# Designing a minibinder for a greasy patch on an acyltransferase

An oily protein surface poses a chemical problem: hydrophobic side chains offer little directional guidance, so how does a binder settle into one position? Our site, on 1-acyl-sn-glycerol-3-phosphate acyltransferase from Thermosediminibacteraceae, combines leucine-rich helices with a rim of loops and basic residues.

The target sequence: MPKEGPLIVVSNHQSILDPLVIMAYIPRKLRFLAAAYLFKIPGLNILLRLYGAIPVNDTERGDISSLKKALRILKGGGAVALFPEGGVSPDGKLRPFKQGFAYLALKSGAAVLPVAVKGTTDVLPVGRYFPKRGRIELKVGEPISVGKKDRISSADEEWLGEVSKMVEESVRALLF

The starting 68-residue minibinder: DKEAAIEFLRRLSEFVKKNPEYKGIGELIARIIEKAFEQEGFSEEEKKEIEEALKNVDIEEFVKGFAQ

All structures here are computer models, and all binding effects are predicted from them rather than measured. Each round mutates the current lead, initially the starting design.

## Round 1: Positions 42 and 65

We begin with F to L at position 42 and G to H at position 65. The binder's loop residue F42 rests against target K29 and Y51, while G65, in helix 4, grazes target I41 and P42.

This variant is predicted to bind far less tightly. No reliable binding pose emerges. Losing the aromatic ring or crowding the glycine's space could be responsible.

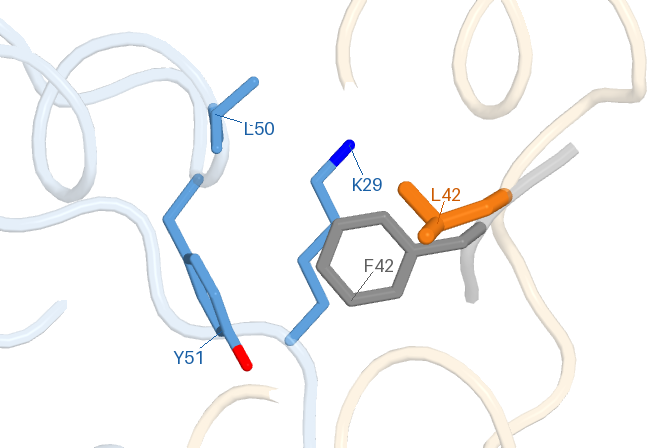
F to L at position 42, overlaid on the earlier pose near target K29, L50 and Y51, with the old side chain gray, the new orange and target residues blue. Each close-up shows one of several predicted models, with close polar atoms joined by dashes; a bond that most other predictions lack is treated as absent in the text.

## Round 2: Position 27

The mutation is E to D at position 27, a helix 2 residue with no lasting target contact.

Put simply, the binder is expected to stick about as before. The aspartate finds no partner either, which probably explains the indifference. The lead stays.

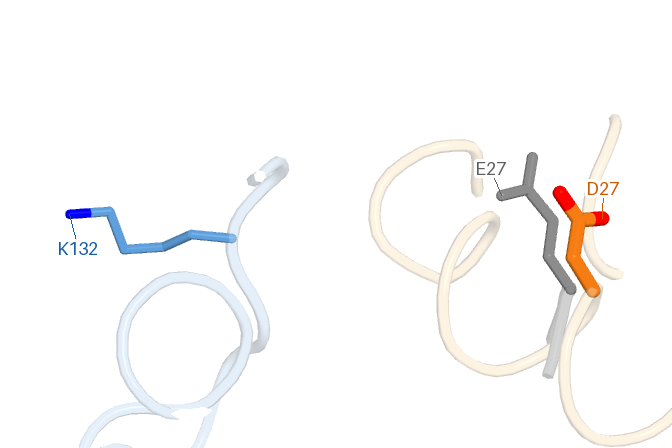
E to D at position 27, with target K132.

## Round 3: Positions 24 and 36

Helix 2 takes G to Q at position 24 and A to Y at position 36. The glycine has no consistent partner, and the alanine only brushes target Y51.

In the model, binding appears essentially unaffected. The glutamine hydrogen-bonds to the backbone of target G134, and the tyrosine meets target L50, but binder V57 loses touch with target I46. Extra contacts need not add up to a gain, and neither mutation is kept.

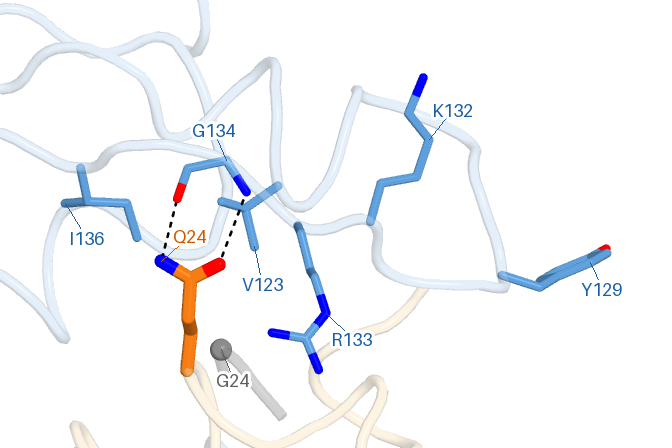
G to Q at position 24, near target V123, G134 and I136.

## Round 4: Positions 40 and 62

Next come E to W at position 40 and F to Y at position 62. Binder E40, in a loop, skims target K29, while F62, in helix 4, lies against target G43, I46 and L47.

This variant is predicted to bind far less tightly than the current lead. The model finds no convincing pose. A hydroxyl could be costly in that oily spot, though the bulky tryptophan is also a suspect.

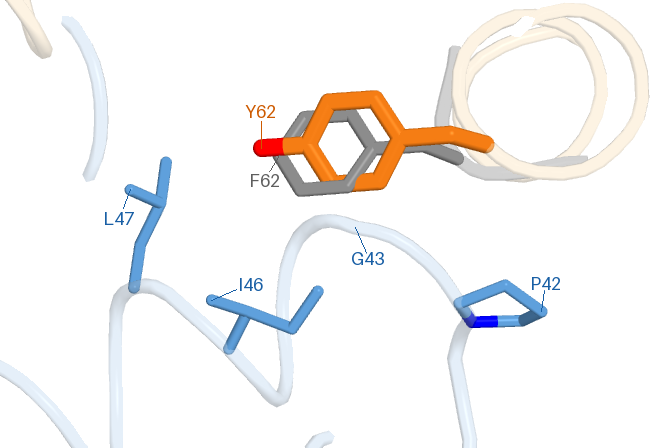
F to Y at position 62, near target P42, G43, I46 and L47.

## Round 5: Positions 28 and 42

L to Q at position 28 joins F to L at position 42. Binder L28, in helix 2, covers target L20 and V21, and F42 leans on target K29 and Y51.

The binder is predicted to stick far more weakly, with no dependable pose. A polar amide suits those hydrocarbons poorly, but the mutation shared with round 1 may also contribute.

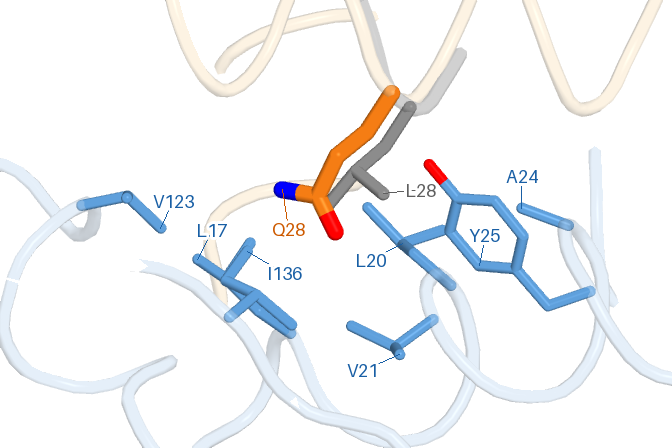
L to Q at position 28, overlaid on the earlier pose near target L20 and V21.

## Round 6: Positions 32 and 57

Here we have I to V at position 32 and V to S at position 57. Binder I32, in helix 2, nestles among target L20, M23, A24, L47 and Y51, with a backbone hydrogen bond to that tyrosine. Loop residue V57 touches target I46.

Together, the mutations appear to enhance modeled binding. Valine keeps the same packing partners, though the hydrogen bond is absent here, and serine barely reaches target I46. Binder I29 and A36 now meet target L20 and L50, respectively, and binder G41 makes a backbone hydrogen bond to target K29. The smaller residues may let the binder settle closer. Both enter the lead.

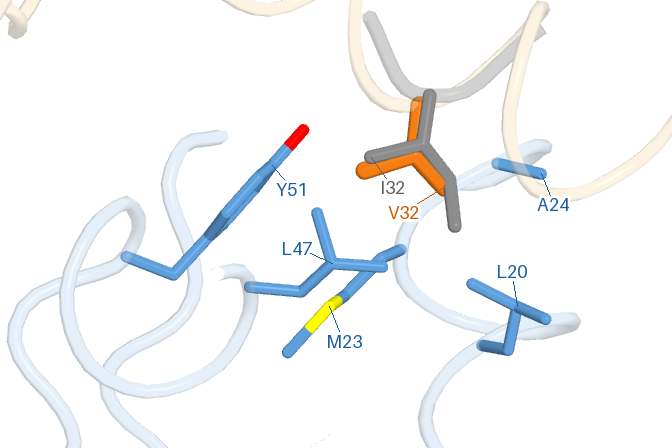
I to V at position 32, among target L20, M23, A24, L47 and Y51.

## Round 7: Positions 46 and 62

This round pairs E to D at position 46 with F to R at position 62. Binder E46, in helix 3, forms a salt bridge with target K29, and F62 covers target G43, I46 and L47.

This variant is expected to bind far more weakly than the current lead. It has no credible pose. Arginine brings charge to a hydrophobic surface, and the shorter acid might strain the salt bridge.

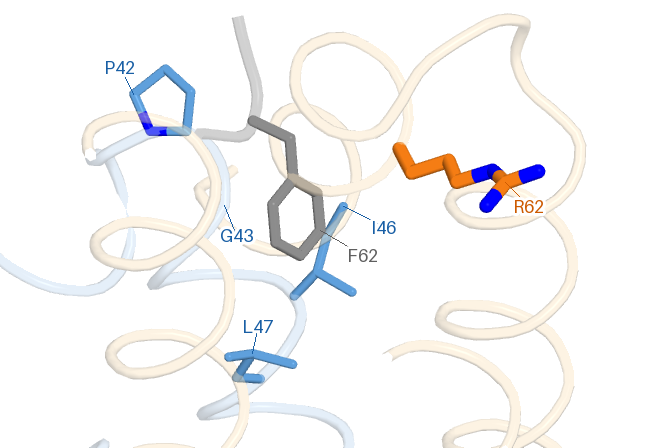
F to R at position 62, overlaid on the earlier pose near target G43, I46 and L47.

## Round 8: Positions 31 and 67

The mutations are R to Q at position 31 and A to K at position 67. From helix 2, R31 lies along target A24 and Y25 and hydrogen-bonds to the alanine's backbone. Binder A67, near the chain's end, grazes target L124, R128, Y129 and P131.

Put simply, the predicted grip weakens. Glutamine hardly reaches the arginine's partners, and lysine finds no stable contact. Lost reach is a plausible cause, though the two effects cannot be separated.

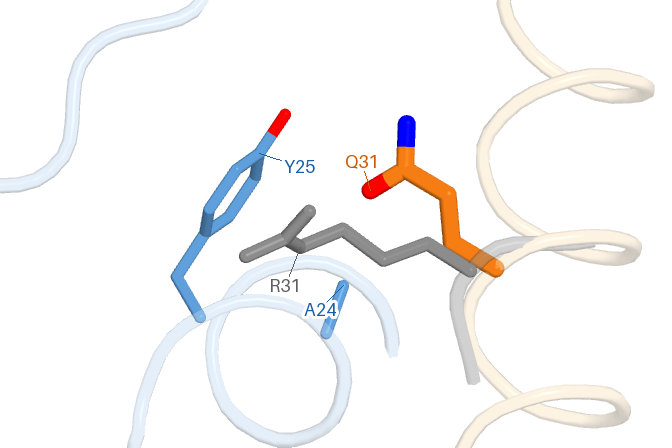
R to Q at position 31, beside target A24 and Y25.

## Round 9: Position 39

We try Q to L at position 39. This loop glutamine rests on target P27 and hydrogen-bonds to its backbone.

Modeled binding appears to improve. Leucine packs against target P27 and R28, and binder L28 gains target Y25, although some packing on target I46 and L50 disappears. Nonpolar contact here may be worth more than an exposed hydrogen bond, for which water competes. The leucine joins the lead.

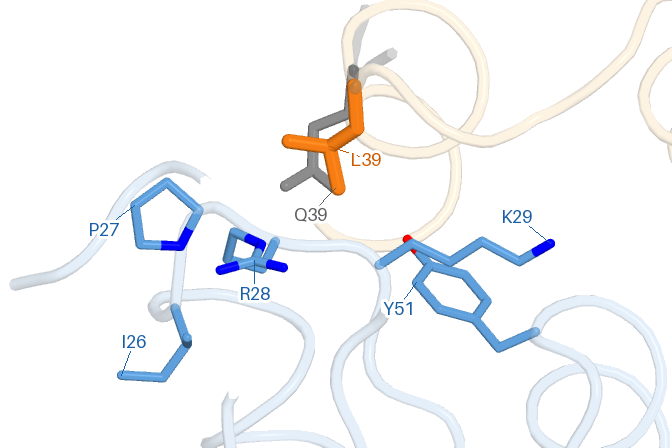
Q to L at position 39, near target P27, R28 and K29.

## Round 10: Positions 35 and 42

K to R at position 35 accompanies F to Y at position 42. Binder K35, in helix 2, touches target A24, while F42 sits against target K29 and Y51.

The variant is expected to bind far less tightly than the current lead. Yet arginine reaches target P27 and hydrogen-bonds to the backbone of target A24, while tyrosine trades target Y51 for L50, gaining a hydrogen bond to its backbone. Binder L28 and I29 lose target Y25 and L20, respectively. The interface may have shifted, but the contacts do not explain so large a drop.

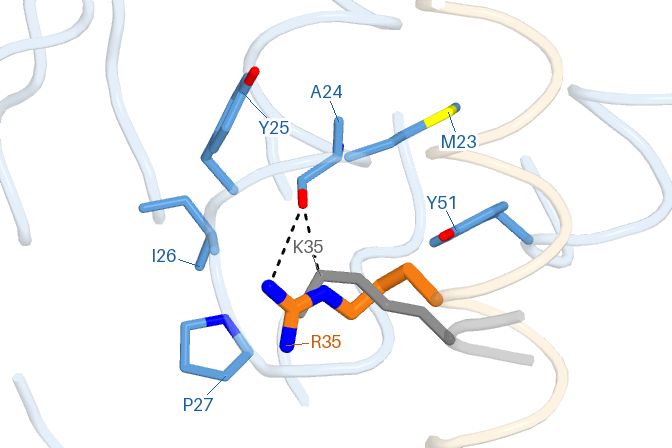
K to R at position 35, near target A24, Y25 and P27.

## Round 11: Position 66

The mutation is F to Y at position 66, where helix 4 sets a ring against target L17, L20, G43 and L44.

In short, the binder is predicted to stick less tightly. Tyrosine keeps those neighbors, but binder I29 loses target L20. The likely cost is burying a hydroxyl among leucines without a hydrogen-bonding partner.

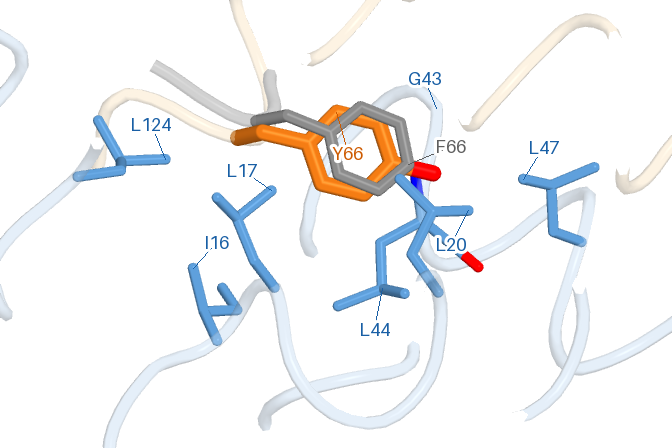
F to Y at position 66, among target L17, L20, G43 and L44.

## Round 12: Positions 36 and 66

Now come A to I at position 36 and F to S at position 66. Binder A36 touches target Y51, and F66 lies against target L17, L20, G43 and L44.

The combination appears to impair modeled binding severely, leaving no trustworthy pose. Small, polar serine presumably leaves the leucines uncovered, though isoleucine could also crowd target Y51.

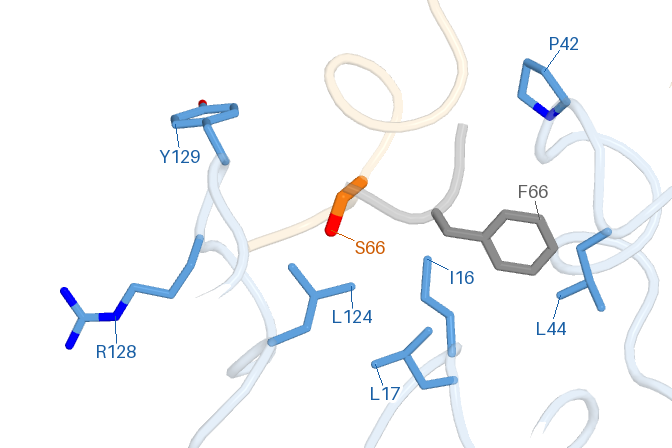
F to S at position 66, overlaid on the earlier pose near target L17, P42 and L44.

## Round 13: Positions 22 and 24

Early in helix 2 we make Y to W at position 22 and G to T at position 24. The tyrosine only brushes target F130, and the glycine lacks a steady partner.

This variant is predicted to bind more tightly than the current lead. Tryptophan rests on target P131. Threonine packs against target V123 and I136 and hydrogen-bonds to the backbone of target G134. Binder E21 and K23 also reach this loop, the lysine despite the like charge of target R133.

Glutamine bonded to the same glycine in round 3 without a net gain, so the added packing may be what matters. Both mutations are kept, with neither tested separately.

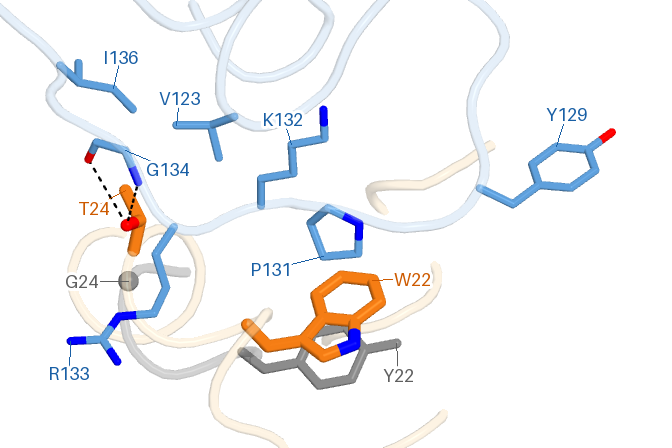
G to T at position 24 and Y to W at position 22, near target V123, P131, G134 and I136.

## Round 14: Positions 21 and 32

The mutations are E to R at position 21 and V to K at position 32, both in helix 2. Binder E21 touches target P131, while V32 sits among target L20, M23, A24, L47 and Y51.

Put simply, the binder is expected to stick far less well, and no clear pose emerges. Burying lysine's charge is the likelier problem, though arginine near a basic loop could add to it.

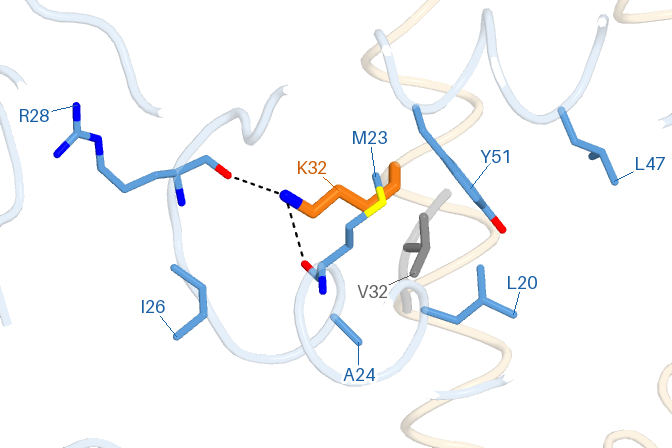
V to K at position 32, among target L20, M23, A24, L47 and Y51.

## Round 15: Position 28

We test L to K at position 28, where the leucine covers target L20 and V21.

This mutation alone appears to weaken modeled binding drastically. The binder has no reliable pose. Together with the glutamine in round 5, this suggests that the spot needs a nonpolar side chain.

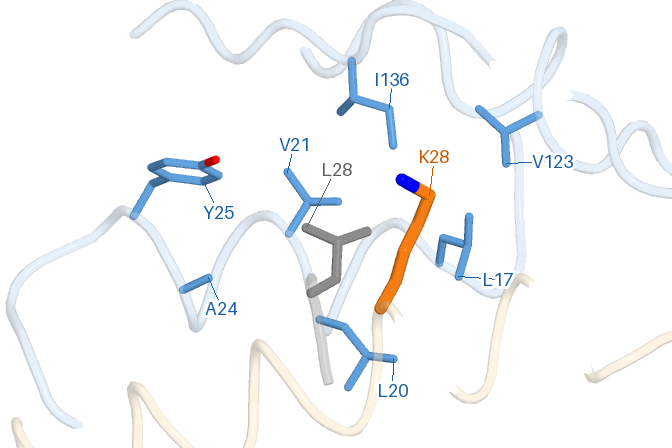
L to K at position 28, overlaid on the earlier pose near target L20, V21 and A24.

## What this target wants

The best design comes from round 13: DKEAAIEFLRRLSEFVKKNPEWKTIGELIARVIEKAFELEGFSEEEKKEIEEALKNSDIEEFVKGFAQ

It carries W22, T24, V32, L39 and S57, has a confidently modeled interface, and is predicted to bind far better than the starting design.

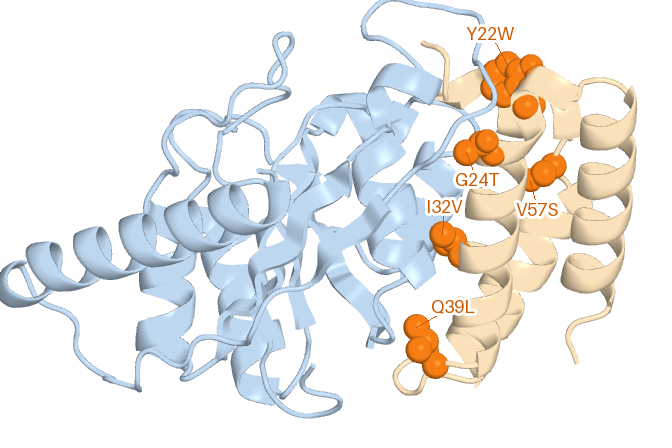
The final complex, with the target pale blue, the binder pale orange and side chains that differ from the start as orange spheres.

The predictions favor a nonpolar center: binder L28 on target L20 and V21, compact V32 beside target M23 and L47, and F62 and F66 across the target's leucine-rich helices. Single mutations support keeping L28 and F66, while the evidence for positions 32 and 62 comes from pairs.

At the rim, they favor leucine at binder position 39, against target P27 and R28, and the combination of W22 and T24 along the target's V123 to I136 stretch. Binder R31, F42 and E46 seem worth preserving for their reach, aromatic packing and salt bridge, respectively, although none was changed alone.

Above all, the predictions argue against putting charges or unpartnered hydroxyls into the oily center, or giving up good packing for an extra hydrogen bond.